Student: The target is an archaeal methionine–tRNA ligase, with this sequence: MGDRDNKENKENKKNKENEEKKESKESKENNIEGIVEFNEWQVIDLRVAQIKKVEDISGADKLYKLTLDVGEEIGERVICAGIKQYYSKEELEDKKIVVFVNLKPRLMRGIESQGMLLAAVSGDHSEVVLVCPEKSIKNGCKIS

The starting minibinder is: SVEDELLDAAADATDDEVEEIARRIVRRLKRAGELDRAIYERIQRVLFFYFGIYQPELEEELQ

The two are predicted to dock like this:
């Protein structure tokens, strides 16, 4: 089983001197706390979404099933969110929040969760506070 | 990854079952000498951000 036969070999020295590995990989990995480049940040897709429906999930005392309107481009999303201990259904209805929409979907209690909301969490996990637009803005607007 | 293992195992789990799955993973990693604070914190982040579960007693396994 020869899965190592693809090594690039430069026996043919054409006029191609492109060892332009200017980006020294060590210098990129010496950043503390995982500093990221702007283009890495731009891979994360965060949107304004509006909560249209809040439902309990059987067997999950800490999760809500949220149905979200994420605007015309993205449409409706369903997510599971572990905020039931911190927010009532009444507080959540029609609330505009920030949602990470290009997270890999996961099956949770038979529900395909297609994103994750953003919240600030205290160190002892006693406080969970949703991240929301400070002023009214259309569903689906990108956070950048 | 430990995140994928937990999420895959817990896909149909109740809250109590998620807690037990996490406990088993942590104890397995401890027995293998692979448990450290970084891995413990990754597990707690999955528990909390996906399931809303905070299980601080697992920290005892870091000793």
């Amino acid at each position: 089983m020869g899965d190592r036969d693809n090594k690039e070999n430069k026996e043919n020295k054409k006029n191609k001197e492109n060892e332009e590995k200017k980006e020294s990989k060590e210098s990129k990995e010496n950043n503390i706390e995982g500093i990221v480049e702007f283009n890495e940040w731009q891979v994360i897709d965060l949107r304004v979404a509006q909560i249209k429906k809040v439902e309990d999930i059987s067997g999950a005392d800490k999760l809500y099933k949220l149905t979200l309107d994420v605007g015309e481009e993205i449409g409706e999303r369903v997510i599971c969110a572990g905020i039931k201990q911190y927010y009532s259904k009444e507080e959540l209805e029609d609330k505009k929040i920030v949602v990470f929409v290009n997270l890999k979907p996961r099956l949770m209690r038979g529900i395909e969760s297609q994103g994750m909301l953003l919240a600030a969490v205290s160190g002892d996990h006693s406080e969970v506070v949703l991240v929301c637009p400070e002023k009214s803005i259309k569903n689906g607007c990108k956070i950048s | 990854s430990v995140e994928d293992e937990l999420l895959d195992a817990a896909a149909d789990a109740t809250d109590d079952e998620v807690e037990e799955i996490a406990r088993r993973i942590v104890r397995r990693l401890k027995r293998a000498g692979e448990l450290d604070r970084a891995i413990y914190e990754r597990i707690q982040r999955v528990l909390f951000f996906y399931f809303g579960i905070y299980q601080p007693e697992l920290e005892e396994e870091l000793q």

Tutor: Every structure and binding outcome discussed here comes from computational prediction rather than measurement.

Student: True or false: the first step, G52Q, would cost the binder some binding.

Tutor: True; predicted binding falls sharply, so the starting design remains our baseline. The binder's loop residue Gly52 only grazes the target. Glutamine presses against target Lys62 and Gly82 and hydrogen-bonds to them, but binder Asp12 and Asp15 lose contacts elsewhere. Making room for a side chain may shift the binder.

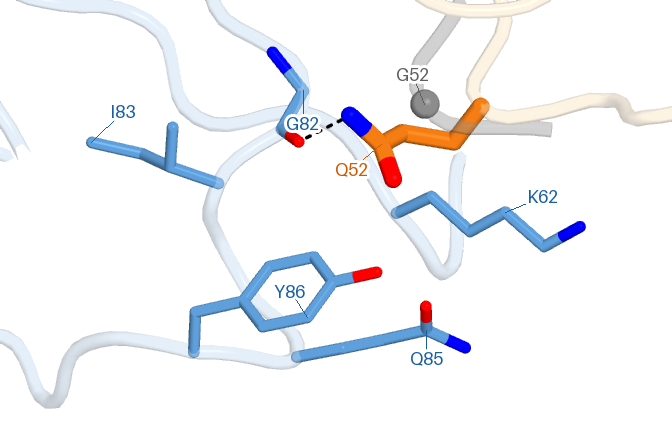
G52Q near target Lys62, Gly82 and Gln85, with the old side chain gray, the new one orange and target residues blue. These views use one predicted model apiece and draw its polar contacts as dashes; the discussion ignores those that don't recur across predictions.

Student: Should F48I go into the affinity-maturation round?

Tutor: No; it is predicted to undermine binding. Phe48, on the binder's third helix, rests against target Tyr86, Val121, His125 and Val128. Isoleucine keeps only His125, probably lacking the ring's reach across this largely hydrophobic patch.

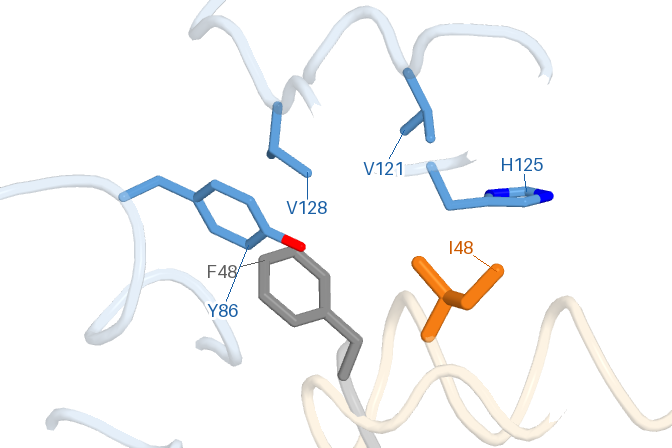
F48I beside target Tyr86, Val121, His125 and Val128.

Student: How does D8S fare compared with the baseline?

Tutor: It fares worse in the prediction. Asp8, on the binder's first helix, forms a salt bridge with target Arg106. Short, neutral serine cannot replace that charge pairing and hardly reaches the arginine.

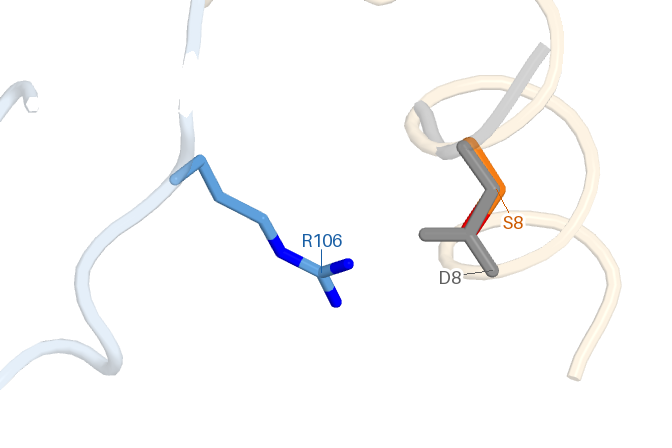
D8S beside target Arg106.

Student: True or false: Y50A would weaken binding.

Tutor: True; the computed loss is large. Tyr50, on the binder's third helix, lies against target Met108 and Met116, whose flexible side chains suit aromatic rings. Alanine retains only Met108, and neighbouring binder Phe51 loses its own contact with that methionine, suggesting that the tyrosine supports the surrounding interface.

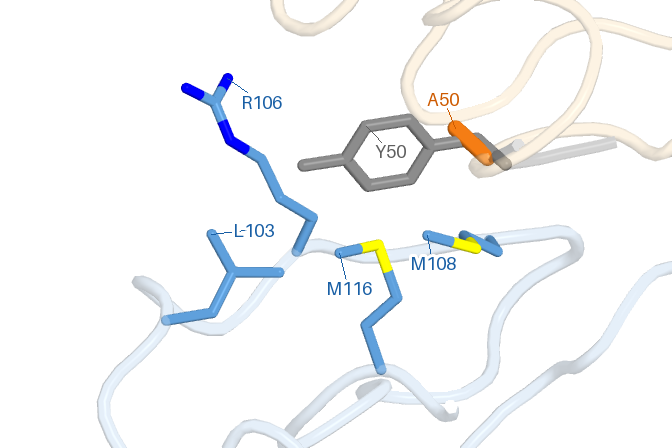
Y50A with target Leu103, Arg106, Met108 and Met116.

Student: Should F48M+I53R be carried forward?

Tutor: No; modelled binding declines. Like isoleucine, methionine at binder position 48 holds only target His125. In the binder's loop, Ile53 merely brushed target Lys62, whereas arginine brings a like charge close to it. Either mutation could be responsible.

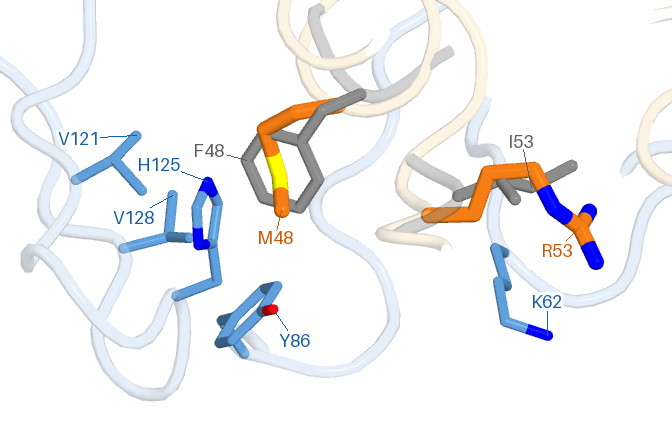
F48M+I53R with target Lys62, Tyr86, Val121, His125 and Val128.

Student: How does A11F fare?

Tutor: Worse than the baseline, by prediction. Ala11, on the binder's first helix, nestles against target Leu107 and shares a backbone hydrogen bond with target Arg109. Phenylalanine keeps the bond but loses the leucine contact, so the ring may be too bulky here.

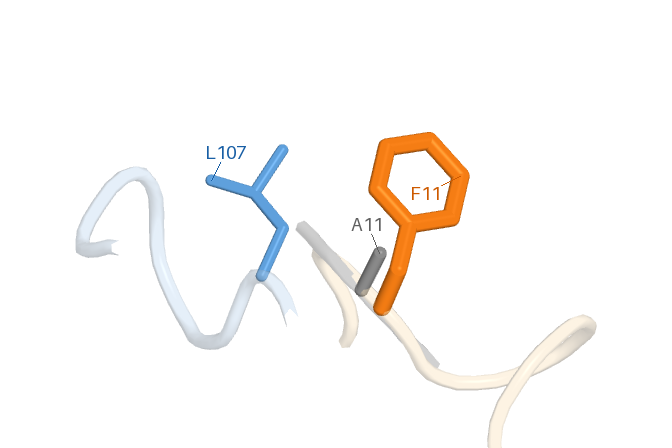
A11F beside target Leu107.

Student: True or false: L7E+F48I would cost some binding.

Tutor: True; predicted binding is far worse. Binder Leu7, on the first helix, lay along target Arg106, while Phe48 covered the patch around target Val121. The variant cannot be placed reliably, so its contacts are unknown. F48I was already unfavorable alone, and replacing the nonpolar leucine may compound the damage.

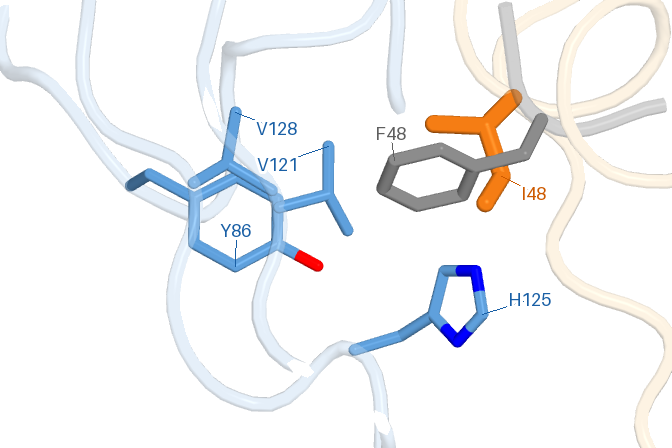
The F48I mutation of this pair, with target Tyr86, Val121, His125 and Val128.

Student: Does F51V belong in the maturation round?

Tutor: No; it is expected to weaken binding greatly. Phe51, on the binder's third helix, leans on target Met108, which valine scarcely reaches. Binder Phe49 also trades target Met116 for Val121, suggesting that the helix settles differently without the ring.

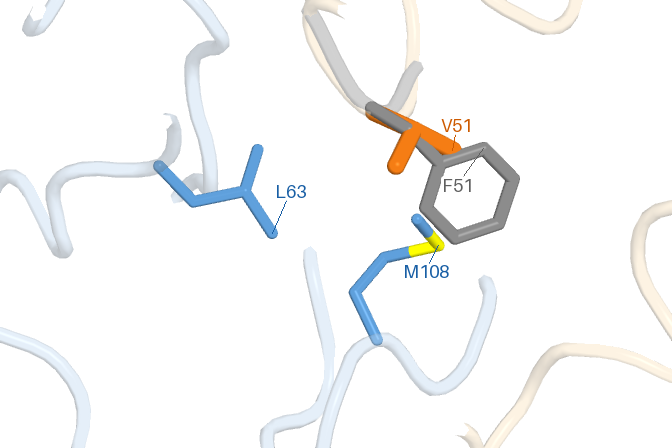
F51V near target Leu63 and Met108.

Student: How does F51Y compare with the baseline?

Tutor: It fares better in the prediction and becomes the new baseline. Tyrosine preserves the aromatic contact with target Met108. Elsewhere, binder Ala11 gains a backbone hydrogen bond with target Gly110, and binder Thr14 meets target Gly59. The hydroxyl has no evident partner, so the benefit may be indirect.

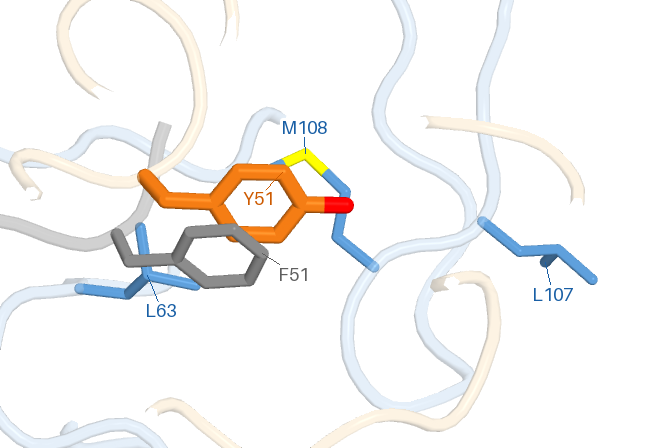
F51Y near target Leu63, Leu107 and Met108.

Student: True or false: adding R42I would reduce binding.

Tutor: True; computed binding drops steeply. Neither residue at this position on the binder's third helix makes steady contact with the target, yet binder Thr14 and Asp15 lose their hold on target Gly59. Direct contacts do not explain why.

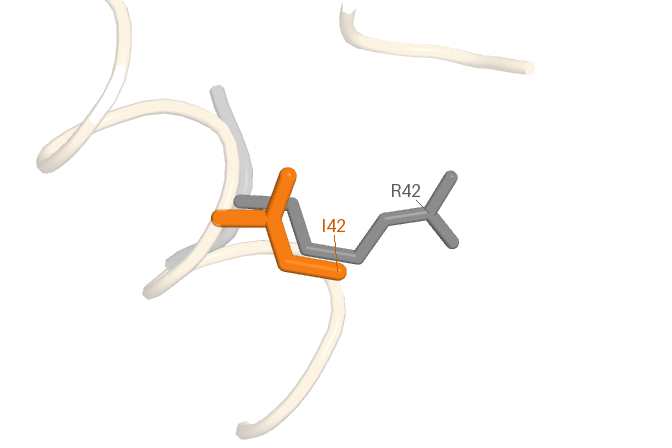
R42I, with no target residue close enough to be drawn.

Student: Should Y50W be adopted?

Tutor: No; predicted binding weakens. In this baseline, binder Tyr50 touches target Leu103, Met108 and Met116. Tryptophan keeps these and adds target Arg106, but binder Thr14 parts from target Gly59. The larger ring may nudge the binder out of its best fit.

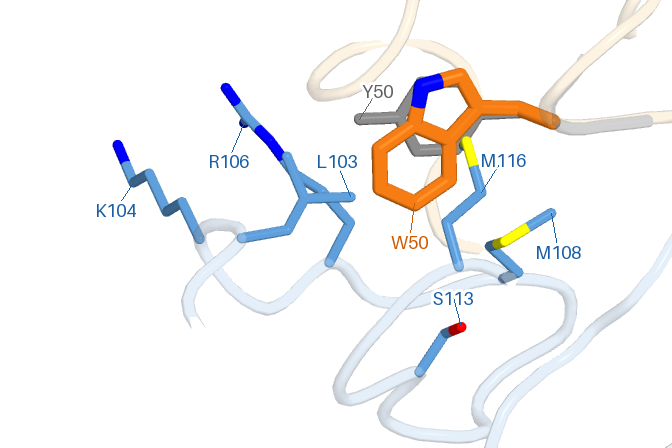
Y50W among target Leu103, Arg106, Met108 and Met116.

Student: Could you describe how G52N fares?

Tutor: It is predicted to fare worse. Unlike glycine, asparagine hydrogen-bonds with target Lys62, Gln85 and Tyr86. However, it also sits against Tyr86, which binder Phe48 no longer contacts. As with glutamine, local gains seem to come at the expense of existing interactions.

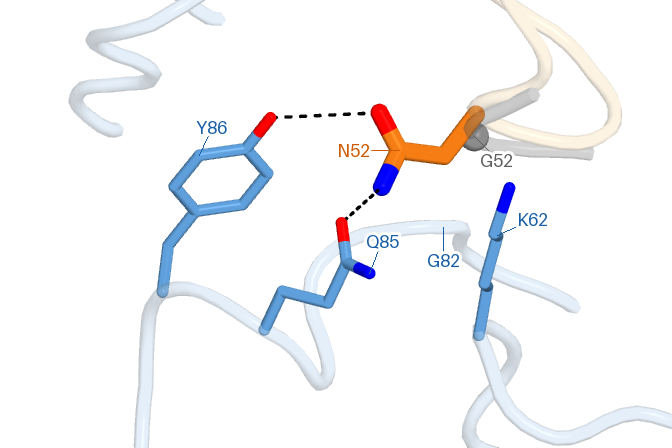
G52N with target Lys62, Gly82, Gln85 and Tyr86.

Student: True or false: A13Y+R37Y would sacrifice binding.

Tutor: True, and the modelled loss is large. Binder loop position 13 only skims target Arg109 before and after, and position 37, on the third helix, has no stable target contact either way. Backbone hydrogen bonds from binder Ala11 to target Gly110 and binder Asp15 to target Gly59 disappear, but neither mutation can be singled out.

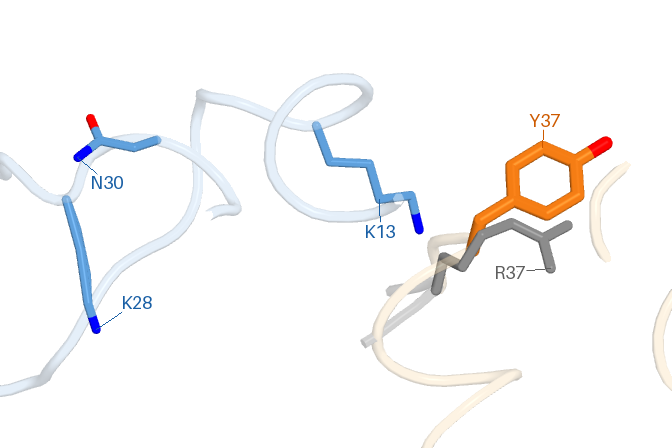
The R37Y mutation of this pair, with target Lys13, Lys28 and Asn30.

Student: Should D15E+F49S go into the maturation round?

Tutor: Yes; the pair is predicted to boost binding and joins F51Y in the baseline. Asp15, on the binder's second helix, contacted target Gly59, Ala60 and Asp61. Glutamate gives up Gly59 but hydrogen-bonds to the backbone of target Asp61, Lys62 and Leu63. Its extra length may suit this loop, despite Asp61's like charge. On the third helix, binder Ser49 retains phenylalanine's contact with target Met116. Binder Tyr50, Tyr51 and Ile53 also gain contacts with target Arg106, Leu63 and Lys62, respectively. This step cannot tell us which mutation deserves the credit.

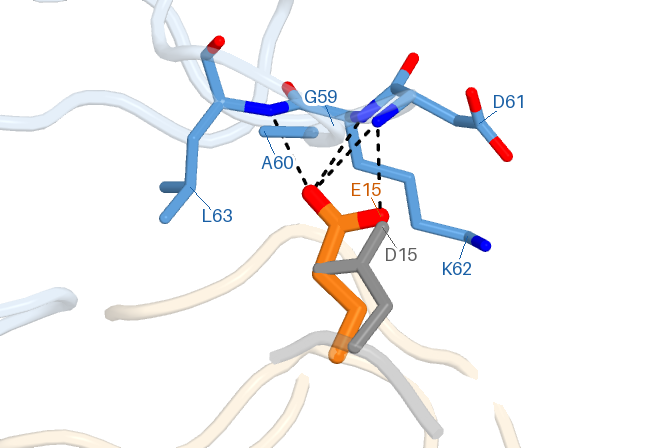
The D15E mutation of this pair, with target Gly59, Ala60, Asp61, Lys62 and Leu63.

Student: How does D12E fare against that baseline?

Tutor: About equally in the prediction, so it is not kept. Binder loop residue Asp12 lightly touches target Arg109 and Gly110. Glutamate, with the same charge, stays similarly peripheral while also brushing target Leu107. Binder Tyr50 loses target Arg106 without apparent cost.

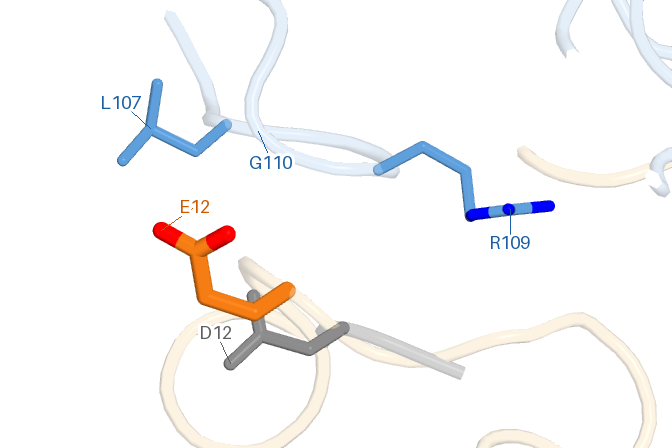
D12E near target Leu107, Arg109 and Gly110.

Student: True or false: Y50F would cost some binding.

Tutor: False; predicted binding is retained, and the baseline stays as it is. Phenylalanine loses target Arg106 but still covers target Leu103, Met108 and Met116, suggesting that the ring matters more than the hydroxyl.

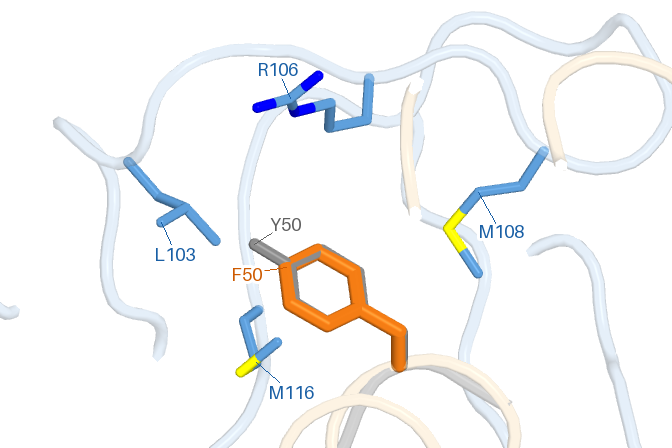
Y50F with target Leu103, Arg106, Met108 and Met116.

Student: Which design comes out best overall?

Tutor: The one carrying D15E+F49S+F51Y, which is predicted to bind far better than the start, with a confidently modelled interface. Its sequence is: SVEDELLDAAADATEDEVEEIARRIVRRLKRAGELDRAIYERIQRVLFSYYGIYQPELEEELQ

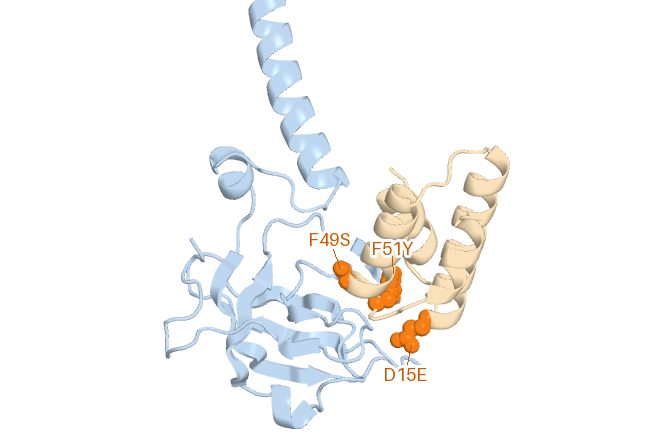
The whole final complex, with the target pale blue, the binder pale orange and the side chains changed by D15E+F49S+F51Y as orange spheres.

Student: What does this target want from a binder?

Tutor: The predictions favor aromatic rings on the binder's third helix: phenylalanine at 48 for target Tyr86, Val121, His125 and Val128; tyrosine or phenylalanine at 50 for target Leu103, Met108 and Met116; and tyrosine at 51 for target Leu63 and Met108.

On the first helix, they favor acidic Asp8 facing target Arg106, which binder Asp4 and Leu7 also contact, and small Ala11 lying close enough for backbone hydrogen bonds with target Arg109 and Gly110. Binder Glu15, engaging the target's loop from Asp61 to Leu63, is favored in combination with Ser49.

They disfavor removing the rings at binder positions 48, 50 or 51, enlarging 50 to tryptophan, adding bulk at 11, or replacing Gly52 with an amide side chain, even one that adds hydrogen bonds. They also favor keeping binder Arg42, a reminder that a residue can matter without steadily touching the target.